# Nanobody replacements against an HTH gntR-type domain

The target, an HTH gntR-type domain-containing protein from Mycoplasmatota: MRIKSHIEHLIHAGAFLEGEALPSVRKIALDMGVNPNTVMKSYQSLERDGLIEIIPKKGAFVKSFQSINHPKLKELDSIINQLKLDYSSDDIIKYIQSLLGGNKK

The starting nanobody (VHH): QVQLVEYGGGSVQAGGYLRLSCVASGSDFEFFSLGWYRQAPGKERELVASITAGGTTNYADSVKGRFTISRDNAKNTVYLQMNSLKPEDTAVYYCAAEGVFAPNEDYWGQGTQVTVSS

This is the structural model for those sequences.
Amino acid sequence: MRIKSHIEHLIHAGAFLEGEALPSVRKIALDMGVNPNTVMKSYQSLERDGLIEIIPKKGAFVKSFQSINHPKLKELDSIINQLKLDYSSDDIIKYIQSLLGGNKK
Amino acid sequence: QVQLVEYGGGSVQAGGYLRLSCVASGSDFEFFSLGWYRQAPGKERELVASITAGGTTNYADSVKGRFTISRDNAKNTVYLQMNSLKPEDTAVYYCAAEGVFAPNEDYWGQGTQVTVSS
Repeated sequence: MRIKSHIEHLIHAGAFLEGEALPSVRKIALDMGVNPNTVMKSYQSLERDGLIEIIPKKGAFVKSFQSINHPKLKELDSIINQLKLDYSSDDIIKYIQSLLGGNKK
Repeated sequence: QVQLVEYGGGSVQAGGYLRLSCVASGSDFEFFSLGWYRQAPGKERELVASITAGGTTNYADSVKGRFTISRDNAKNTVYLQMNSLKPEDTAVYYCAAEGVFAPNEDYWGQGTQVTVSS
């Protein structure tokens, strides 16, 4: 069962609003017919990756892109800031779109 | 995005049977709950049968014991076996899918006509 990667895909595809709650672990376990621990481990892994925040007694919440503290995103920030010295934002966006379009998925 | 296409509709005499298929394309089928709905002329669309991602089924009282919903995740397909058909089962039948993790993303097929004559 690929719960973690499916949720990752949904988050990156914009299926959730920032701060939107994921369904409870119990509800998912019932709907999918899986052990609640399997669902919780997937949610905990997403939290370790910085994609969600688990708040005790309240639930699991999708983090905004700006609040994700992934080391690669910090490297990307630095690179983008350096590129902005020489290139317009439109040019940088076009280049990034070509990379994502060529390696989509 | 999920696209749903229904097959298997048609005309049969009362007491007959039909099997509807709904083939999904696109996203991860295993993470969807699926359902069959129907709408007769002048009536509201009603749930006929549903099946969760984990395989738990639910049926409208009017079809219980006569209809069977099933799914084959390997073929991205949900089925409705309709036995002991009655004229009141005449309707357009729609396949629908709802994401387990994103329930605001509902998808619908175009529908297939089922006609049961006396």

The site combines the target's helical residues Ile3, His6, Ile7, Ile28, Asp31, Met32 and Tyr43 with nearby loop residues such as Arg2. All three of the nanobody's binding loops, CDR1 to CDR3, reach it. Numbering runs sequentially along each chain rather than following an antibody scheme. Nothing here has been made or tested, and all structures and binding effects are predictions.

## Glycine in place of Glu105

Problem: The binder's Glu105, in CDR3, only grazes the target's Leu10 and Ala15. What does glycine do here?

Solution: The predicted loss is large, and the starting design remains the running best. The mutant has no reliable pose. Such faint contacts hardly explain this, but glycine's flexibility may unsettle the loop.

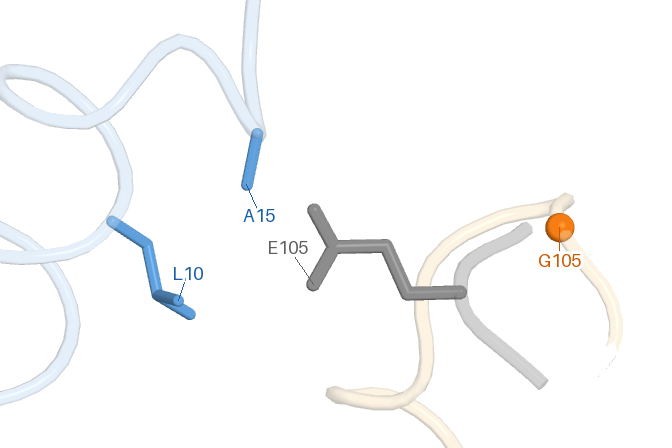
Glycine in place of Glu105 near the target's Leu10 and Ala15, with the old side chain gray, the new residue orange and target residues blue. These views use one predicted model apiece and draw its polar contacts as dashes; the description keeps to bonds found in a majority of the models.

## Glutamine in place of Ala102

Problem: The binder's Ala102, in CDR3, makes no consistent contact. How does glutamine compare?

Solution: The mutant comes out ahead in the prediction and becomes the running best. Gln102 rests against the target's Leu10, probably because its longer chain spans a gap that alanine cannot. The binder's Val100 gains contact with the target's Asp31, while its Phe101 trades Met32 for Pro23.

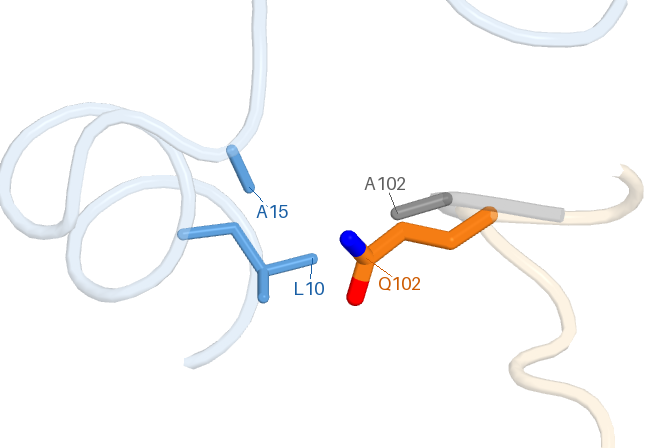
Glutamine in place of Ala102, with the target's Leu10 and Ala15.

## Tyrosine in place of Glu105

Problem: In the running best, the binder's Glu105 has no lasting partner. What follows from tyrosine?

Solution: Predicted binding is stronger, so Tyr105 is carried forward alongside Gln102. It lies against Lys104 near the target's C-terminus, where an aromatic ring plausibly suits lysine's long hydrocarbon stem.

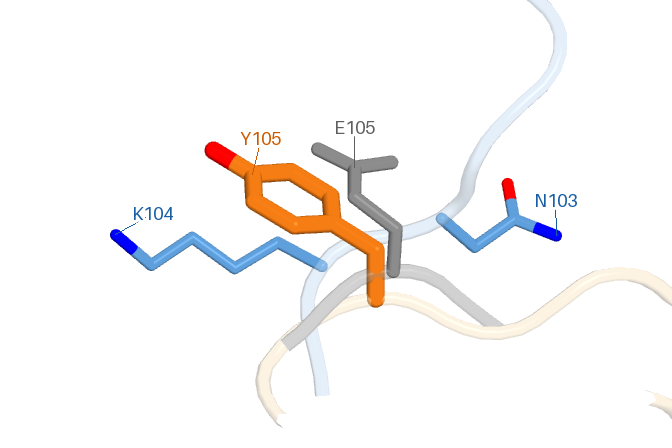
Tyrosine in place of Glu105, with the target's Asn103 and Lys104 and the old binder overlaid on the new pose.

## Lysine in place of Gly54

Problem: The binder's Gly54, in CDR2, shares a backbone-to-backbone hydrogen bond with the target's Asp31. How does lysine fare?

Solution: Predicted affinity is lower, and glycine stays. Lys54 bonds to the backbone of the target's Leu30 and touches Met32 and Gly33, but the Asp31 bond goes, as does the contact between the binder's Val100 and the target's Ile28. A side chain here probably disturbs the close approach of the backbones.

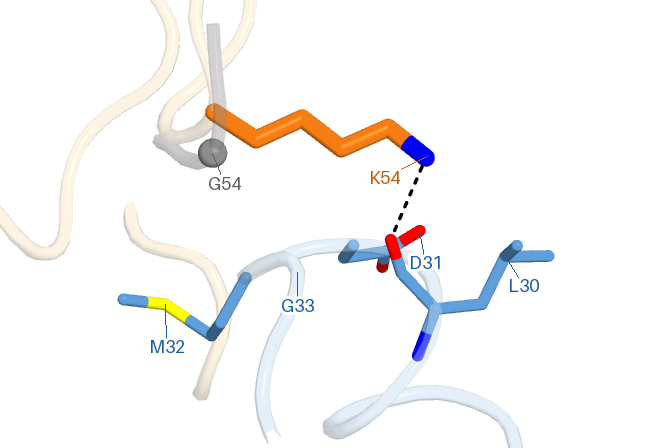
Lysine in place of Gly54, with the target's Leu30, Asp31, Met32 and Gly33.

## Tyrosine in place of Phe101

Problem: The binder's Phe101, in CDR3, nestles among the target's Ile3, His6, Ile7, Ile28 and Tyr43. What does adding a hydroxyl do?

Solution: The mutant falls far behind in the prediction and is dropped. Tyr101 keeps those contacts except Tyr43, while the binder's Gln102 reaches the target's Phe16 and bonds to the Ala15 backbone. The hydroxyl may sit poorly in this largely nonpolar pocket, where burial without a partner is costly.

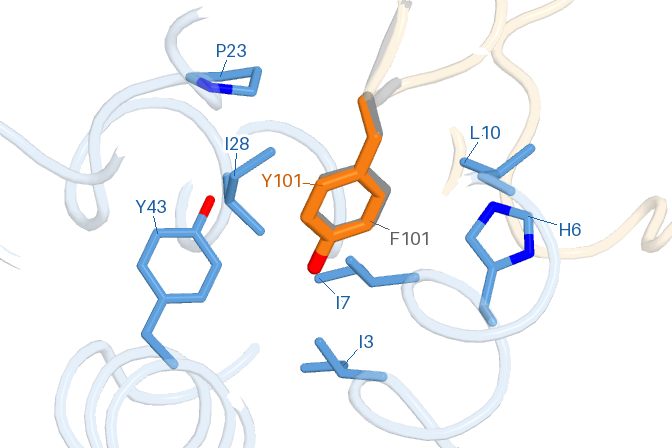
Tyrosine in place of Phe101, with the target's Ile3, His6, Ile7, Leu10, Pro23, Ile28 and Tyr43.

## Isoleucine in place of Phe101

Problem: How does isoleucine compare with the binder's Phe101 in that same pocket, lined by the target's Ile3 through Tyr43?

Solution: Predicted binding is weaker, so Phe101 remains. Ile101 touches the target's His6, Ile7, Leu10 and Ile28 but misses Ile3 and Tyr43, while the binder's Gln102 again bonds to the Ala15 backbone. The shorter, branched chain probably underfills the pocket.

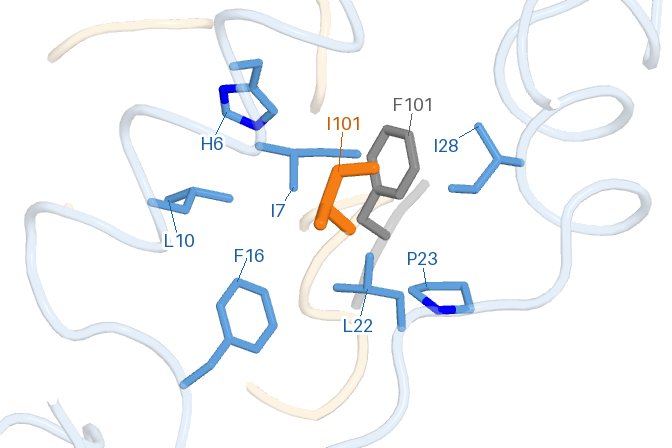
Isoleucine in place of Phe101, with the target's His6, Ile7, Leu10, Phe16, Leu22, Pro23 and Ile28.

## Serine in place of Ala53

Problem: The binder's Ala53, in CDR2, leans on the target's Met32. What changes with serine?

Solution: Predicted affinity is about the same, and the running best stands. Ser53 keeps Met32 and adds a backbone hydrogen bond with the target's Asp31. The binder's Phe101 and Gln102 pick up Met32 and Phe16, respectively. Serine seems small enough to fit, though the added contacts bring no evident benefit.

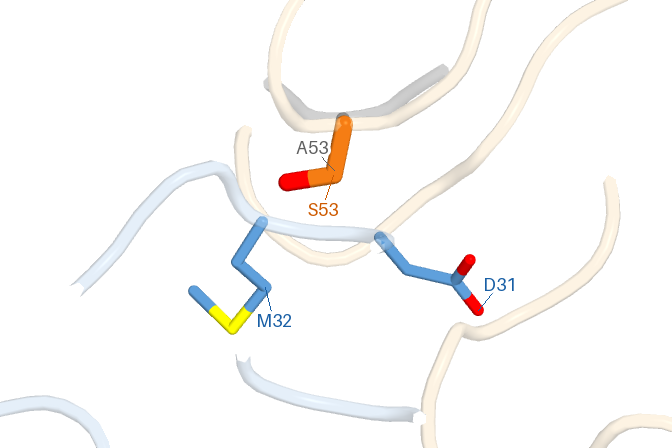
Serine in place of Ala53, with the target's Asp31 and Met32.

## Leucine in place of Glu98

Problem: The binder's Glu98, in CDR3, lies against the target's terminal Lys105 and forms a salt bridge with it. What is the effect of leucine?

Solution: Predicted binding is much weaker, and Glu98 is retained. No dependable pose emerges. Leucine cannot pair with a positive charge, which may explain the loss, though a change in loop shape is also possible.

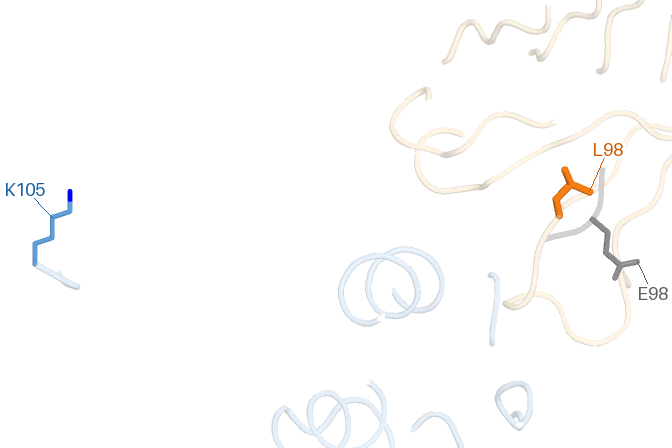
Leucine in place of Glu98, with the target's Lys105.

## Aspartate in place of Asn104

Problem: The binder's Asn104, in CDR3, makes a backbone-to-backbone hydrogen bond with the target's Lys105. How does aspartate do?

Solution: The prediction is essentially level, and asparagine stays. Asp104 makes the same bond, which probably depends little on which of these similarly shaped side chains is attached.

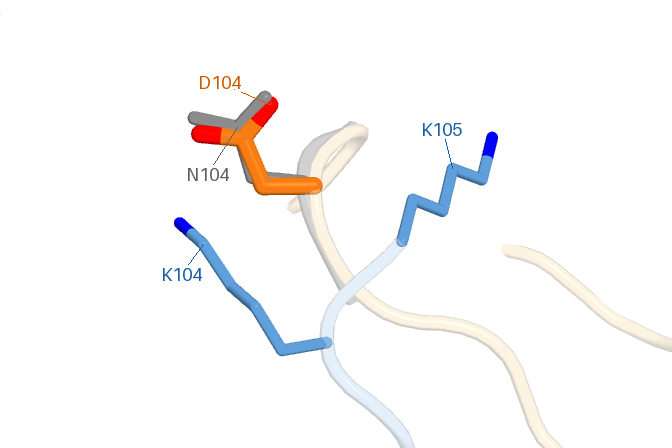
Aspartate in place of Asn104, with the target's Lys104 and Lys105.

## Asparagine in place of Phe31, serine in place of Asp106

Problem: The binder's Phe31, in CDR1, covers the target's Arg2, Ile3, His6 and Met32. Its Asp106, in CDR3, touches the target's Lys105 and shares a backbone bond with Asn103. What happens with asparagine at 31 and serine at 106?

Solution: The pair brings a large predicted loss and is discarded. Asn31 merely brushes the target's Met1, His6 and Met32, and Ser106 has no stable partner. The binder's Ala53 loses Met32 and its Phe101 loses Tyr43, although its Gln102 gains Ala15 and Phe16 and its Pro103 meets the target's Pro23. Losing the broad aromatic surface is a plausible cause, but either replacement could be responsible.

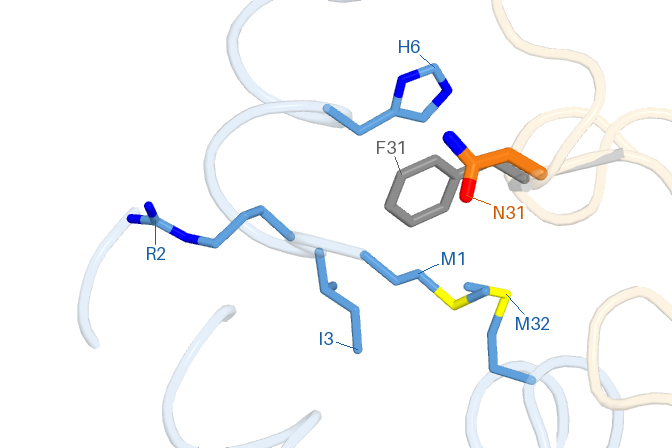
Asparagine in place of Phe31, with the target's Met1, Arg2, Ile3, His6 and Met32.

## Proline in place of Gly54 and Asn104

Problem: The binder's Gly54 and Asn104 bond to the target's backbone at Asp31 and Lys105, respectively. What do two prolines do?

Solution: Predicted affinity is far lower, leaving the running best unchanged. Pro54 touches the target's Asp31, Met32 and Gly33, Pro104 has no consistent contact, and both bonds vanish. The binder's Val100 also loses Ile28, and its Phe101 loses Tyr43. Proline restricts the backbone and lacks an amide hydrogen, which could matter at either position.

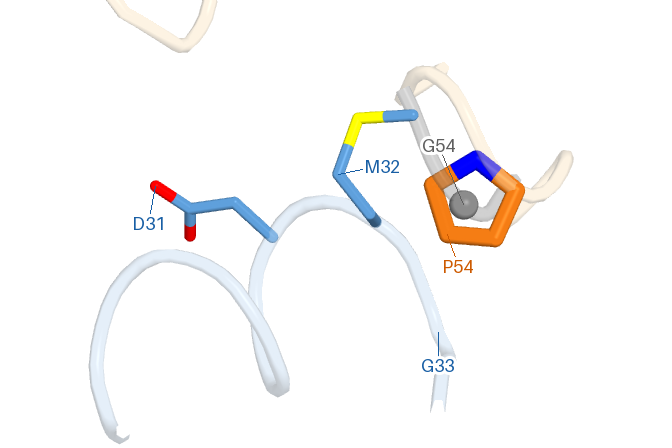
Proline in place of Gly54, with the target's Asp31, Met32 and Gly33.

## Proline in place of Ala53, tryptophan in place of Phe101

Problem: The binder's Ala53 touches the target's Met32, and its Phe101 contacts Ile3, His6, Ile7, Ile28 and Tyr43. How does a mutant with proline at 53 and tryptophan at 101 compare?

Solution: This is a predicted gain, and both replacements enter the running best. Pro53 keeps Met32. Trp101 contacts the target's Ile3, His6, Ile7, Pro23 and Ile28 and hydrogen-bonds to Tyr43. The indole may fill the pocket while satisfying its own polar group, and proline may stiffen CDR2, but their contributions cannot be separated.

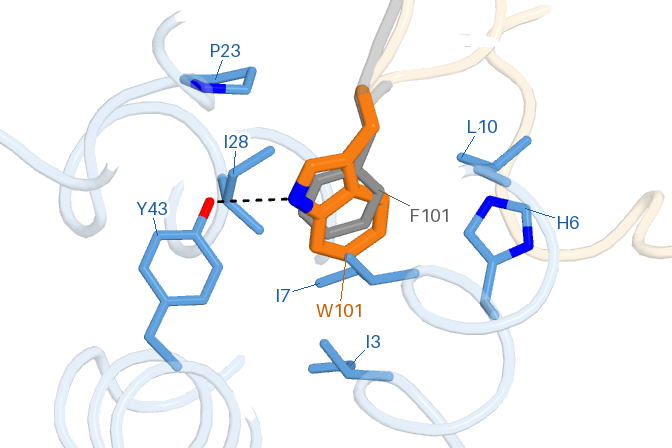
Tryptophan in place of Phe101, with the target's Ile3, His6, Ile7, Leu10, Pro23, Ile28 and Tyr43.

## Glutamate in place of Pro53, tryptophan in place of Val100

Problem: The binder's Pro53 rests on the target's Met32, and its Val100, in CDR3, on Ile28, Asp31 and Met32. What follows from glutamate at 53 and tryptophan at 100?

Solution: The mutant comes out far behind in the prediction, and neither replacement is kept. Its pose is uncertain. Glutamate might repel the target's Asp31, or tryptophan might overcrowd valine's space.

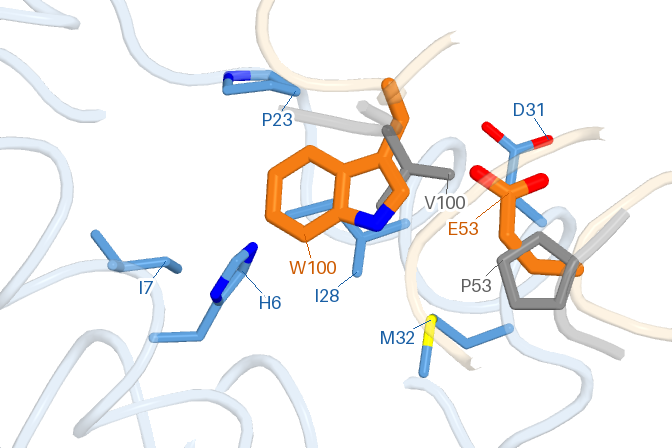
Tryptophan in place of Val100 and glutamate in place of Pro53, with the target's His6, Ile7, Pro23, Ile28, Asp31 and Met32.

## Glutamate in place of Gly54

Problem: The binder's Gly54 still bonds to the backbone of the target's Asp31. What does an acidic side chain do here?

Solution: The predicted loss is large, so glycine remains. Glu54 touches the target's Met32 and Gly33, but both position 54 and the binder's Thr52 lose their bonds to Asp31. Lysine and proline also break the bond at 54, suggesting that backbone fit matters more than charge.

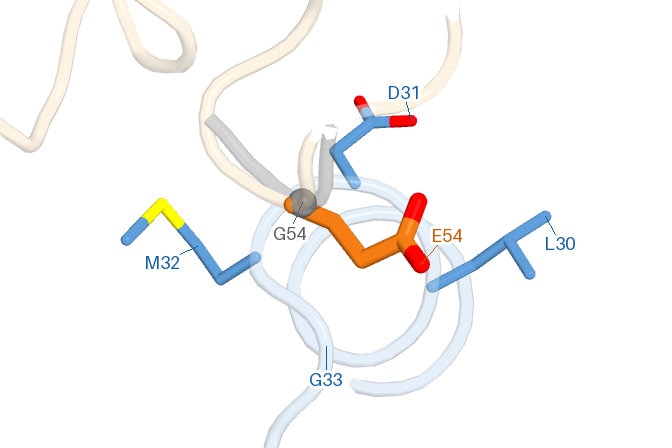
Glutamate in place of Gly54, with the target's Leu30, Asp31, Met32 and Gly33 and the old binder overlaid on the new pose.

## Tyrosine in place of Asp28

Problem: The binder's Asp28, in CDR1, touches and hydrogen-bonds to the target's His6. How does tyrosine fare?

Solution: Predicted binding hardly changes, and Asp28 stays. Tyr28 spreads over the target's Arg2, Ser5, His6 and His9 and bonds to the Ser5 backbone. The wider contact may simply offset the lost His6 bond.

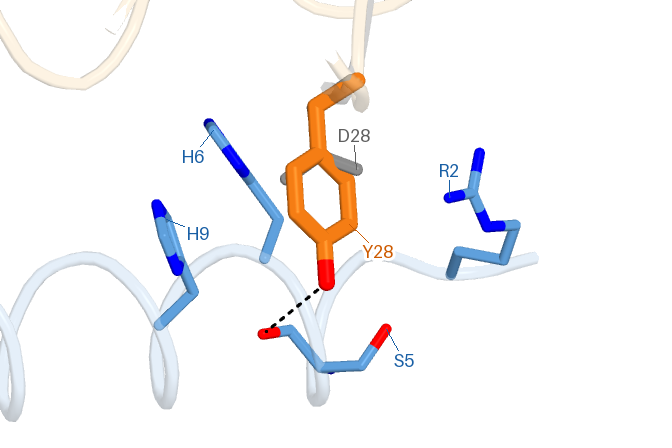
Tyrosine in place of Asp28, with the target's Arg2, Ser5, His6 and His9 and the old binder overlaid on the new pose.

## Asparagine in place of Pro53

Problem: The binder's Pro53 sits against the target's Met32. What results from asparagine?

Solution: Predicted affinity is much lower, and proline is retained. Asn53 keeps Met32 and bonds to the target's backbone at Asp31 and Met32. However, the binder's Thr52 loses its Asp31 bond, its Asp28 stops packing against His6, and its Val100 loses Ile28. Since serine is tolerated in an earlier design, asparagine's size or backbone preferences are likelier causes than polarity alone.

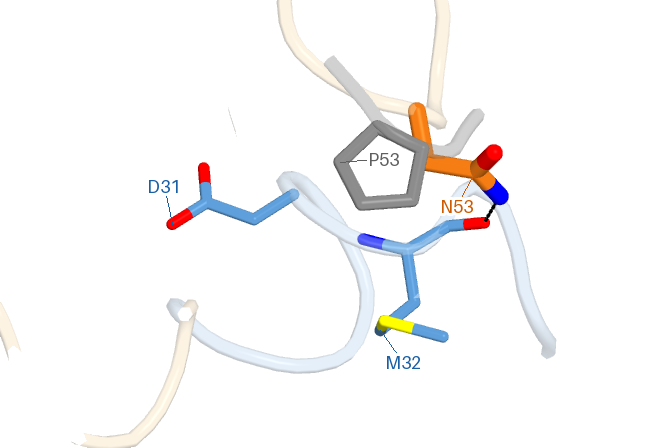
Asparagine in place of Pro53, with the target's Asp31 and Met32.

## The overall best design

The best design carries Pro53, Trp101, Gln102 and Tyr105. It comes out far ahead of the start in the prediction, with moderate confidence in the modelled interface.

Its sequence: QVQLVEYGGGSVQAGGYLRLSCVASGSDFEFFSLGWYRQAPGKERELVASITPGGTTNYADSVKGRFTISRDNAKNTVYLQMNSLKPEDTAVYYCAAEGVWQPNYDYWGQGTQVTVSS

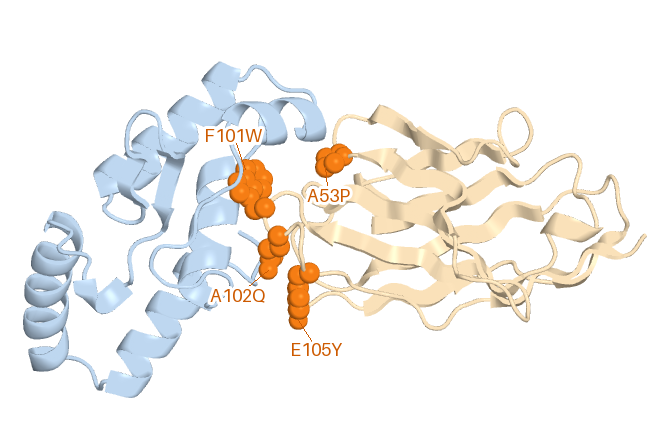
The whole final complex, with the target pale blue, the binder pale orange and side chains that differ from the start as orange spheres.

## What this target wants from a binder

The predictions favor a large aromatic at binder position 101, in the pocket formed by the target's Ile3, His6, Ile7, Pro23, Ile28 and Tyr43. Tryptophan, paired with Pro53, does best, while tyrosine and isoleucine trail phenylalanine. Beside it, the binder's Gln102 reaches Leu10, its compact Val100 meets Ile28, Asp31 and Met32, and its Phe31 covers the target's first residues, His6 and Met32. Those last two binder positions are varied only in double mutants, so their needs are less certain.

In CDR2, the predictions favor a compact residue at 53 and glycine at 54, preserving the bonds from Thr52 and Gly54 to the backbone of the target's Asp31. They disfavor asparagine at 53 and lysine or glutamate at 54.

Elsewhere in the binder, position 28 accepts aspartate or tyrosine, and 104 accepts asparagine or aspartate. The predictions prefer tyrosine at 105 and glutamate at 98, and disfavor glycine and leucine there, respectively, although neither position is among the final model's main contacts. Throughout, new contacts offer little predicted benefit when they displace the pocket packing or the backbone bonds to Asp31.